# Shaping a minibinder interface on a MarR-type protein

The starting design was a helical minibinder of 75 residues, modelled against an HTH marR-type domain-containing protein from Enterococcaceae.

Target sequence: MVSEQEIVERLFEVYKLNRRYAEQKYGRFMPGRGQFNCLLVLDEKGTLTQKDLAAYLAIRSTSTGELLKKLAEKGLIKKEVDPKDKRSHLISLTEAGKEEAQRMKEKRSKAHQEMLTYLTAEEKQAFGQALAKIEQFYLEKEADVD

Starting binder sequence: SNKEELKNIKSIFESQLKIVKSLKPSKDTDETISMIEEALKYLASVEVDDHEGIDILEDTIKLYEIDIAMIKYKQ

The two are predicted to dock like this:
Amino acid sequence: MVSEQEIVERLFEVYKLNRRYAEQKYGRFMPGRGQFNCLLVLDEKGTLTQKDLAAYLAIRSTSTGELLKKLAEKGLIKKEVDPKDKRSHLISLTEAGKEEAQRMKEKRSKAHQEMLTYLTAEEKQAFGQALAKIEQFYLEKEADVD
Amino acid sequence: SNKEELKNIKSIFESQLKIVKSLKPSKDTDETISMIEEALKYLASVEVDDHEGIDILEDTIKLYEIDIAMIKYKQ
């Protein structure tokens, strides 16, 4: 019988191994991590102000400007003056940006399928349910602090 | 300033390296030392106007703090 301590320790070990696998495949200090995340947020949320985009990416305002310059140079985003506030810009994906975001989503989905290769369908379902219960525990703890 | 941030990041990695080297040697400590040394090498290539590089390094500090904490917990 697997102990509770072993379950928790294995969860953290799996997290560490997953991180190292991604680093080996994509590089430990991969430039463009921010570019990838930016395209996915814009694909999900649509057009955003530069301020809102920086907040979603959880990065500094100066980093956002540099990131957007690089993406615009690649033709992946467009910047337009916000008609409601001329000091602000609206950021959206170009058609090329939408295609790149889709390619990245497919690559991510394939990586998730690979990660779960050794699990049966029953094991995937049970694991997902167990994780959801643990997540609910922590979400309830956050609500209690309020 | 970015120059101060890079100096601070370097100091933090050097402190992490010192801590890991003081722990009981293991496969985990050897790997963590190698990763911190690689981060210091990458840091040397990051320019003051490379905001993405600085963000990557700050995230890396947090990841290595977790790794170090896990090594300490197992010992």
């Amino acid at each position: 019988m697997v102990s509770e301590q072993e379950i928790v320790e294995r969860l953290f070990e799996v997290y560490k191994l997953n991180r190292r696998y991604a680093e080996q495949k994509y590089g430990r200090f991969m430039p463009g991590r921010g570019q990838f995340n930016c395209l996915l947020v814009l694909d999900e949320k649509g057009t955003l102000t530069q301020k809102d985009l920086a907040a979603y990416l959880a990065i500094r305002s100066t980093s956002t400007g540099e990131l957007l310059k690089k993406l615009a140079e690649k033709g992946l985003i467009k910047k337009e003056v916000d008609p409601k506030d001329k000091r602000s810009h609206l950021i959206s994906l170009t058609e090329a940006g939408k295609e790149e975001a889709q390619r990245m989503k497919e690559k991510r989905s394939k990586a998730h399928q690979e990660m779960l290769t050794y699990l049966t369908a029953e094991e995937k379902q049970a694991f997902g349910q167990a994780l959801a219960k643990i997540e609910q525990f922590y979400l309830e703890k956050e609500a209690d602090v309020d | 300033s970015n120059k101060e941030e890079l100096k601070n990041i370097k100091s933090i990695f050097e402190s992490q390296l010192k801590i890991v080297k003081s722990l009981k040697p293991s496969k985990d400590t050897d790997e963590t030392i190698s990763m911190i040394e690689e981060a210091l090498k990458y840091l040397a290539s990051v320019e003051v106007d490379d905001h993405e590089g600085i963000d990557i390094l700050e995230d890396t500090i947090k990841l290595y703090e977790i790794d170090i904490a896990m090594i300490k917990y197992k010992q």

The binder's third helix supplied most of the interface, running from target S63 and E66, past the loop bearing target F29, to target F12. Its second helix also covered F29, and acidic side chains paired with target K16, R19, R20, R28, R33 and R60. All structures and binding effects described here were computed, not measured. Each variant was made from the baseline, the best design at that point.

## The arginines and the central loop

The first variant combined E31W and E38L. Binder E31 had formed a salt bridge with target R20, while E38 had paired with target R28 and rested on F29. Per the model, binding moved downward, and the starting design remained the baseline. The variant could not be placed reliably, perhaps because two arginines had lost their acidic partners.

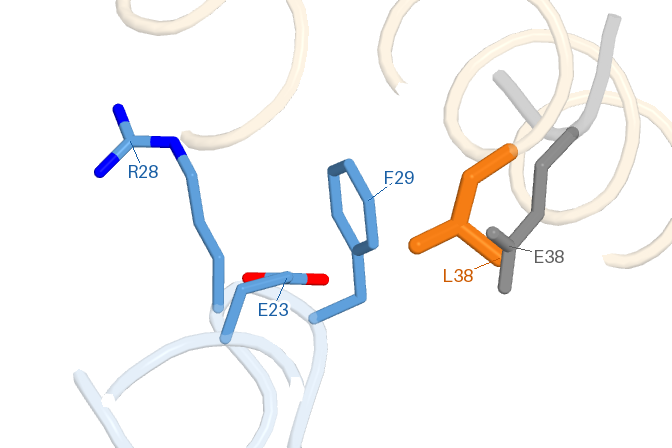
E38L beside target E23, R28 and F29, with the old side chain gray, the new one orange and target residues blue. Dashes in these pictures mark polar contacts in a single prediction; only those that persist from model to model count as bonds in the text.

M35D and H51N replaced a methionine lying against target R20 and a histidine against target T62, S63 and E66. The computed verdict was beneficial, and both edits were carried forward. Binder D35 formed salt bridges with target R20 and R28, while N51 hydrogen-bonded to target R60 and E66. These polar surfaces probably rewarded matched charges and hydrogen bonds over simple packing, although neither edit was tested alone.

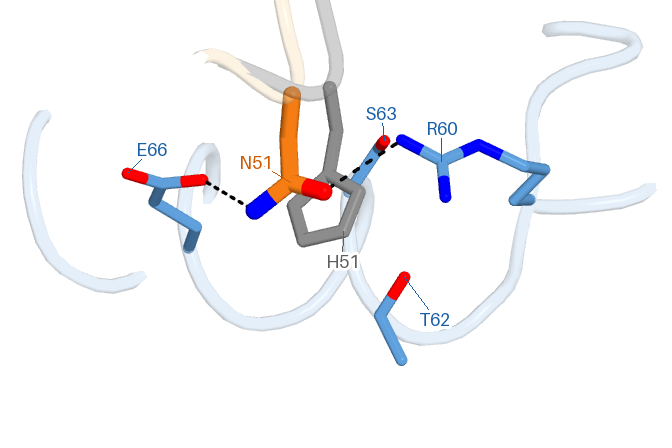
H51N beside target R60, T62, S63 and E66.

E52T, L63E and D67W came next. Binder E52 had touched target P31 and hydrogen-bonded to the backbone of target G32 and R33; binder L63 had leaned on target R19, with which D67 paired. The predicted interaction was far weaker than the baseline's, and the edits were dropped. No dependable pose emerged, plausibly because the loop hydrogen bonds and the salt bridge were disturbed together.

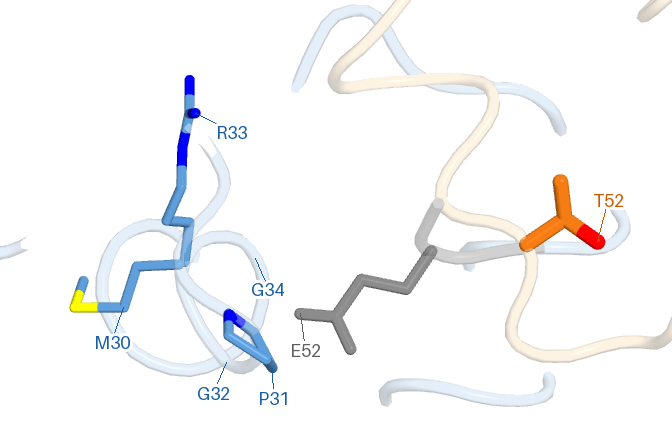
E52T, laid onto the earlier design's pose, beside target M30, P31, G32, R33 and G34.

## Along the third helix

D59E, L63Y and M70I altered the binder's salt bridge to target R33 and its packing against target R19 and F12, respectively. They seemed to enhance modelled affinity and entered the baseline. Each new residue kept the same partner, so the contacts did not explain the gain, although a tyrosine ring may offer arginine a broader surface than leucine does.

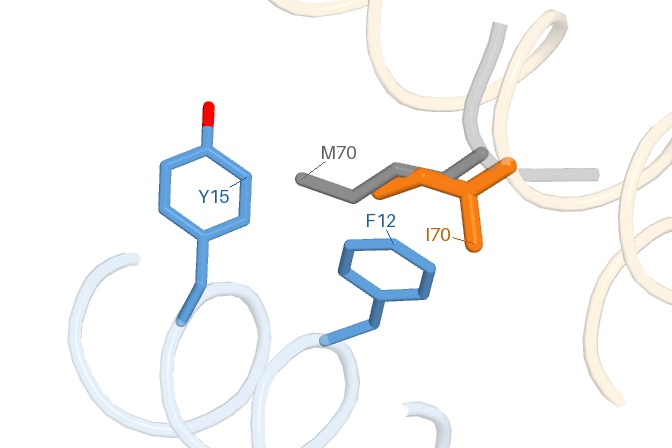
M70I beside target F12 and Y15.

I56M, E59I and K74R followed. Binder I56 had rested on target F29 and R33, while E59 and K74 had paired with target R33 and E13. Predicted affinity stood far below that of the baseline, which was retained. Binder R74 kept its salt bridge, but M56 contacted only target F29, and I59 merely grazed target R33. Putting a hydrocarbon in place of that arginine's acidic partner may have contributed.

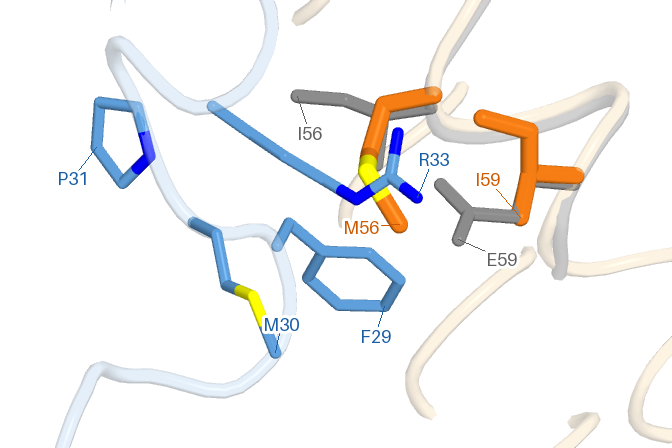
I56M and E59I beside target F29, M30, P31 and R33.

E47K and I71A changed a loop residue and a third-helix residue, neither in steady contact with the target. Computed affinity probably rose above the baseline's, and both edits were adopted. The new residues also stayed clear, but binder I70 gained target K16, and binder Y73 exchanged target V8 for E9. A smaller neighbour may have let the helix end settle differently, although no direct contact accounted for the gain.

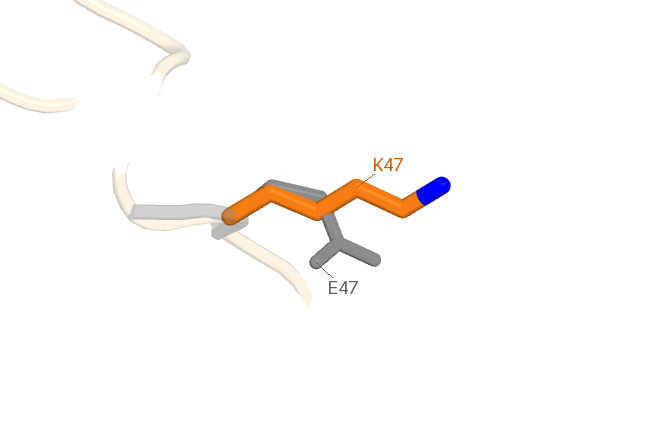
E47K, with no target residue near enough to be drawn.

I56V and E58Y replaced the isoleucine on target F29 and R33 and a glutamate that skimmed target R60. Modelled binding moved neither clearly up nor down, so the baseline stayed. Binder V56 kept target F29 but lost R33, and Y58 hardly engaged target R60. The contact between binder position 56 and target R33 therefore appeared dispensable.

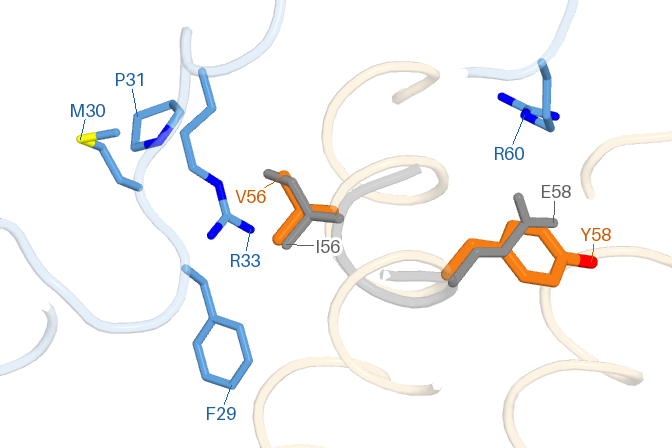
I56V and E58Y beside target F29, M30, P31, R33 and R60.

## Charged and aromatic contacts across two helices

D35A, E52H and D67A removed three binder carboxylates, which had engaged, in turn, target R20 and R28, the target loop at P31 and G32, and target R19. The model judged this strongly detrimental, and the variant was set aside. Its placement was uncertain. The acids probably helped to position the binder, but their individual contributions could not be separated.

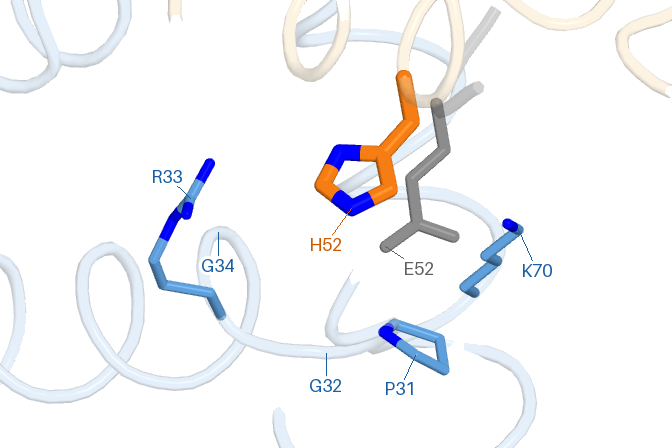
E52H beside target P31, G32, R33, G34 and K70.

Y42F and Y73G changed one tyrosine lying on target F29 and another on target E9 and F12. Carrying them, the binder was predicted to interact far more weakly than the baseline, and neither was kept. No reliable binding geometry was found. Glycine removes the whole side chain and tends to destabilize helices, making it the likelier cause, though the hydroxyl of binder Y42 may also have mattered.

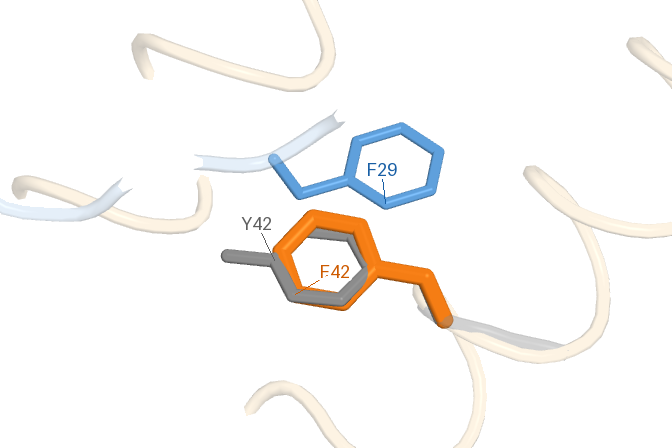
Y42F, laid onto the earlier design's pose, beside target F29.

D35Y, N51Y and I56V altered the salt bridges to target R20 and R28, the hydrogen bonds to target R60 and E66, and the packing on target F29 and R33. Together they seemed to diminish predicted affinity and were discarded. Binder Y35 only leaned on target R28, Y51 lay against target S63 and E66, and V56 retained target F29. Packing apparently failed to replace the lost polar interactions.

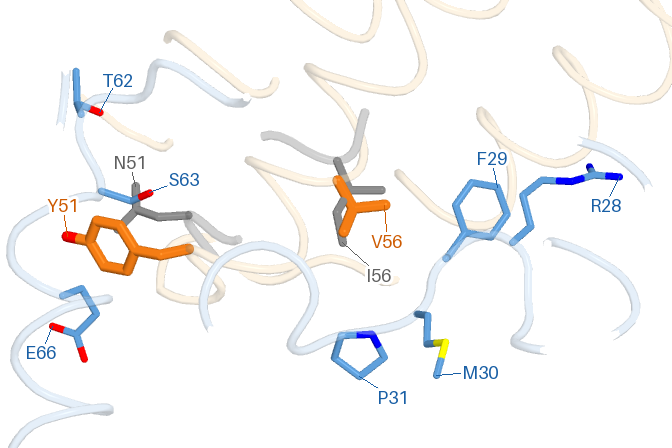
N51Y and I56V beside target R28, F29, T62, S63 and E66.

N51Y and I56V were then made with binder D35 intact, again replacing the partners of target R60 and E66 and of target F29 and R33. Computed affinity stood about level with that of the baseline, which was unchanged. Binder Y51 spread over target T62, S63 and E66, perhaps offsetting its lost hydrogen bonds, and V56 kept both partners. The comparison traced the preceding loss to D35Y, most likely through its missing salt bridges.

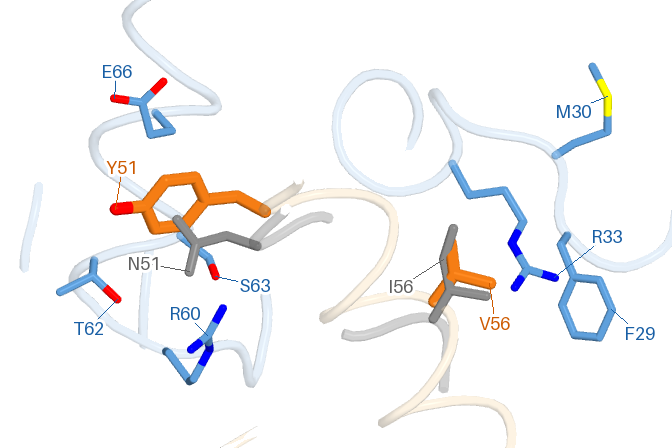
N51Y and I56V beside target F29, R33, R60, T62, S63 and E66.

## The target's first helix and the loop surfaces

I54V, E59D and Y63A shortened binder side chains that had contacted target R60, R33 and R19, respectively. Per the model, binding moved downward, and the baseline held. Binder V54 kept its contact and A63 still met target R19, adding a backbone hydrogen bond, but D59 had no steady partner. The lost salt bridge, the lost ring or both could have been responsible.

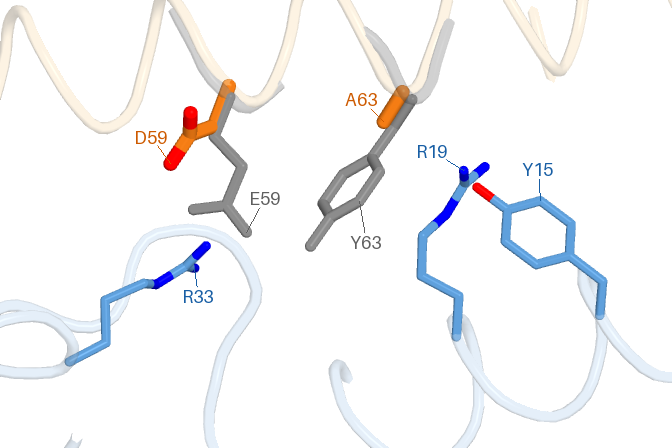
Y63A and E59D beside target Y15, R19 and R33.

I70M and A71I restored two starting residues. Binder I70 had lain against target F12 and K16, whereas A71 had no lasting contact. The predicted effect was detrimental, and the reversions were rejected. Binder M70 touched only target F12, which binder Y73 no longer reached. This suggested that isoleucine followed by alanine seated the helix end better, consistent with the earlier gains.

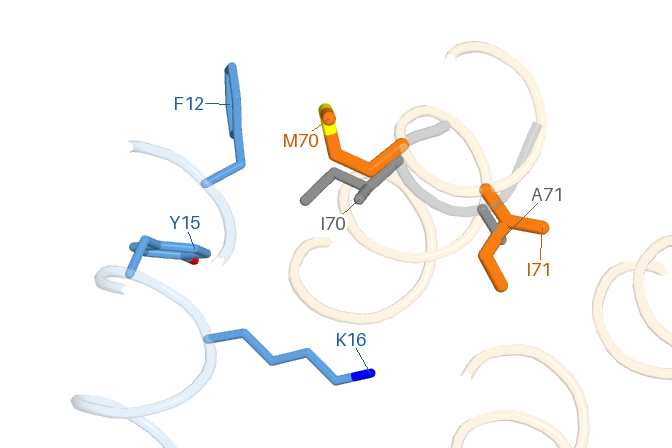
I70M and A71I beside target F12, Y15 and K16.

K10R, E58L and T60H changed a lysine with no steady partner, a glutamate brushing target R60 and a threonine brushing target F29. The modelled interaction was stronger than the baseline's, and all three edits were carried forward. Binder L58 packed against target R60, while binder H60 lay on target R28 and F29 and hydrogen-bonded to the R28 backbone. As binder R10 remained unengaged, these fuller contacts were the likelier source of the gain.

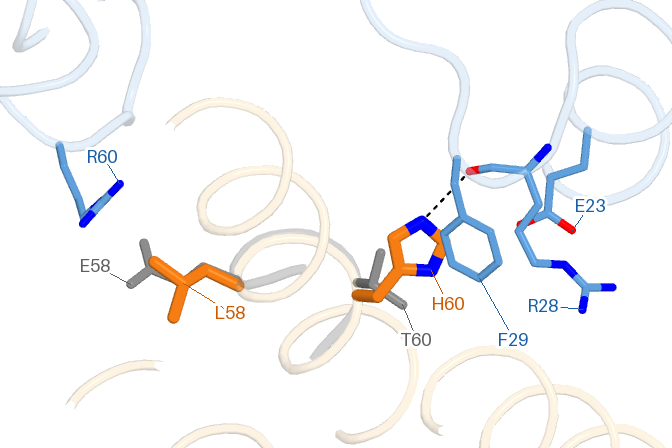
T60H and E58L beside target E23, R28, F29 and R60.

N51D, H60V and I66D replaced the asparagine bonded to target R60 and E66, the histidine on target R28 and F29, and an isoleucine against target Y15. They seemed to reduce computed affinity and were not kept. Binder D51 formed a salt bridge with target R60 but lost E66, V60 retained only target F29, and binder D66 hydrogen-bonded to target Y15. Losing the hold on target R28, or placing an acid near target E66, may have outweighed the new bonds.

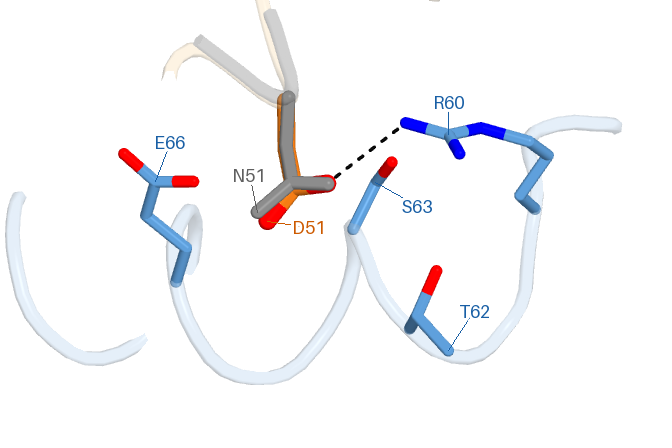
N51D beside target R60, T62, S63 and E66.

E52Q and E59D changed the glutamate held against target P31 and the G32 backbone, and another that by then scarcely reached target R33. Predicted affinity stood below that of the baseline, which was retained. Binder D59 regained the salt bridge, yet Q52 made only glancing contacts. A neutral amide probably held the loop backbone less well than a carboxylate, although this edit was not isolated.

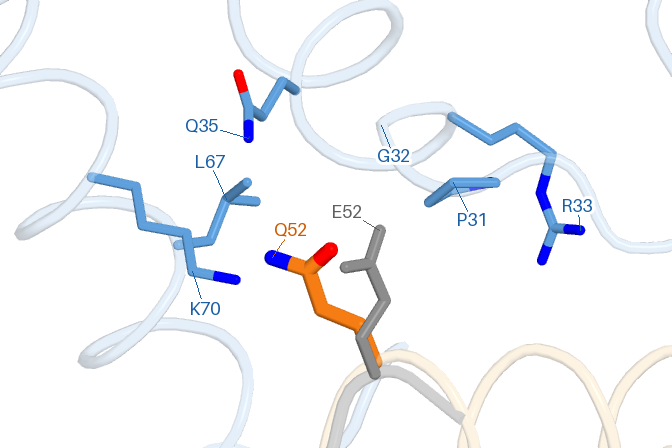
E52Q beside target P31, G32, R33, Q35, L67 and K70.

## The interface as a whole

The best design carried K10R, M35D, E47K, H51N, E58L, D59E, T60H, L63Y, M70I and I71A. It was predicted to bind far better than the starting design, with a confidently modelled interface.

Final binder sequence: SNKEELKNIRSIFESQLKIVKSLKPSKDTDETISDIEEALKYLASVKVDDNEGIDILLEHIKYYEIDIAIAKYKQ

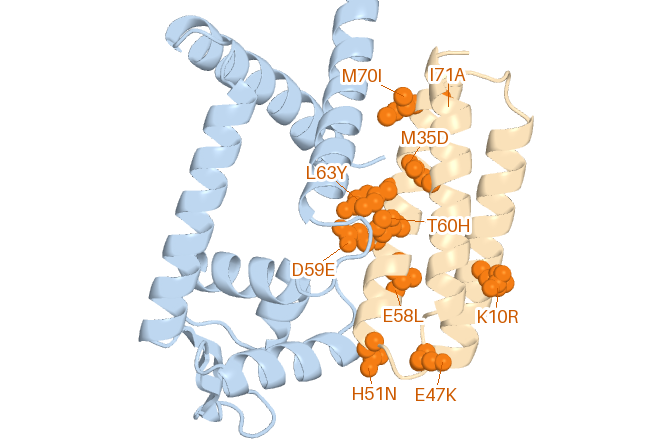
The final complex, with the target pale blue, the binder pale orange and side chains that differ from the start as orange spheres.

The predictions favored acids facing the target's basic residues and central loop. The clearest case was binder D35, between target R20 and R28. Combined edits also supported binder E52 at the target G32 backbone and, less directly, binder D67 at target R19. Binder D55, never edited, paired with target R60.

Around these charges, the favored design placed histidine at binder position 60 against target R28 and F29, leucine at 58 against target R60, and tyrosine at 63 against target R19. Binder Y42 and I56 covered target F29, while binder I70 and Y73, with alanine at 71, covered target F12. Binder positions 51 and 56 were more permissive, accepting tyrosine and valine together in place of asparagine and isoleucine.

The predictions argued against neutralizing the anchoring acids, placing a hydrophobic residue at binder position 59, or stripping the rings from binder positions 60, 63 and 73, with the caution that most of this evidence came from edits made in combination.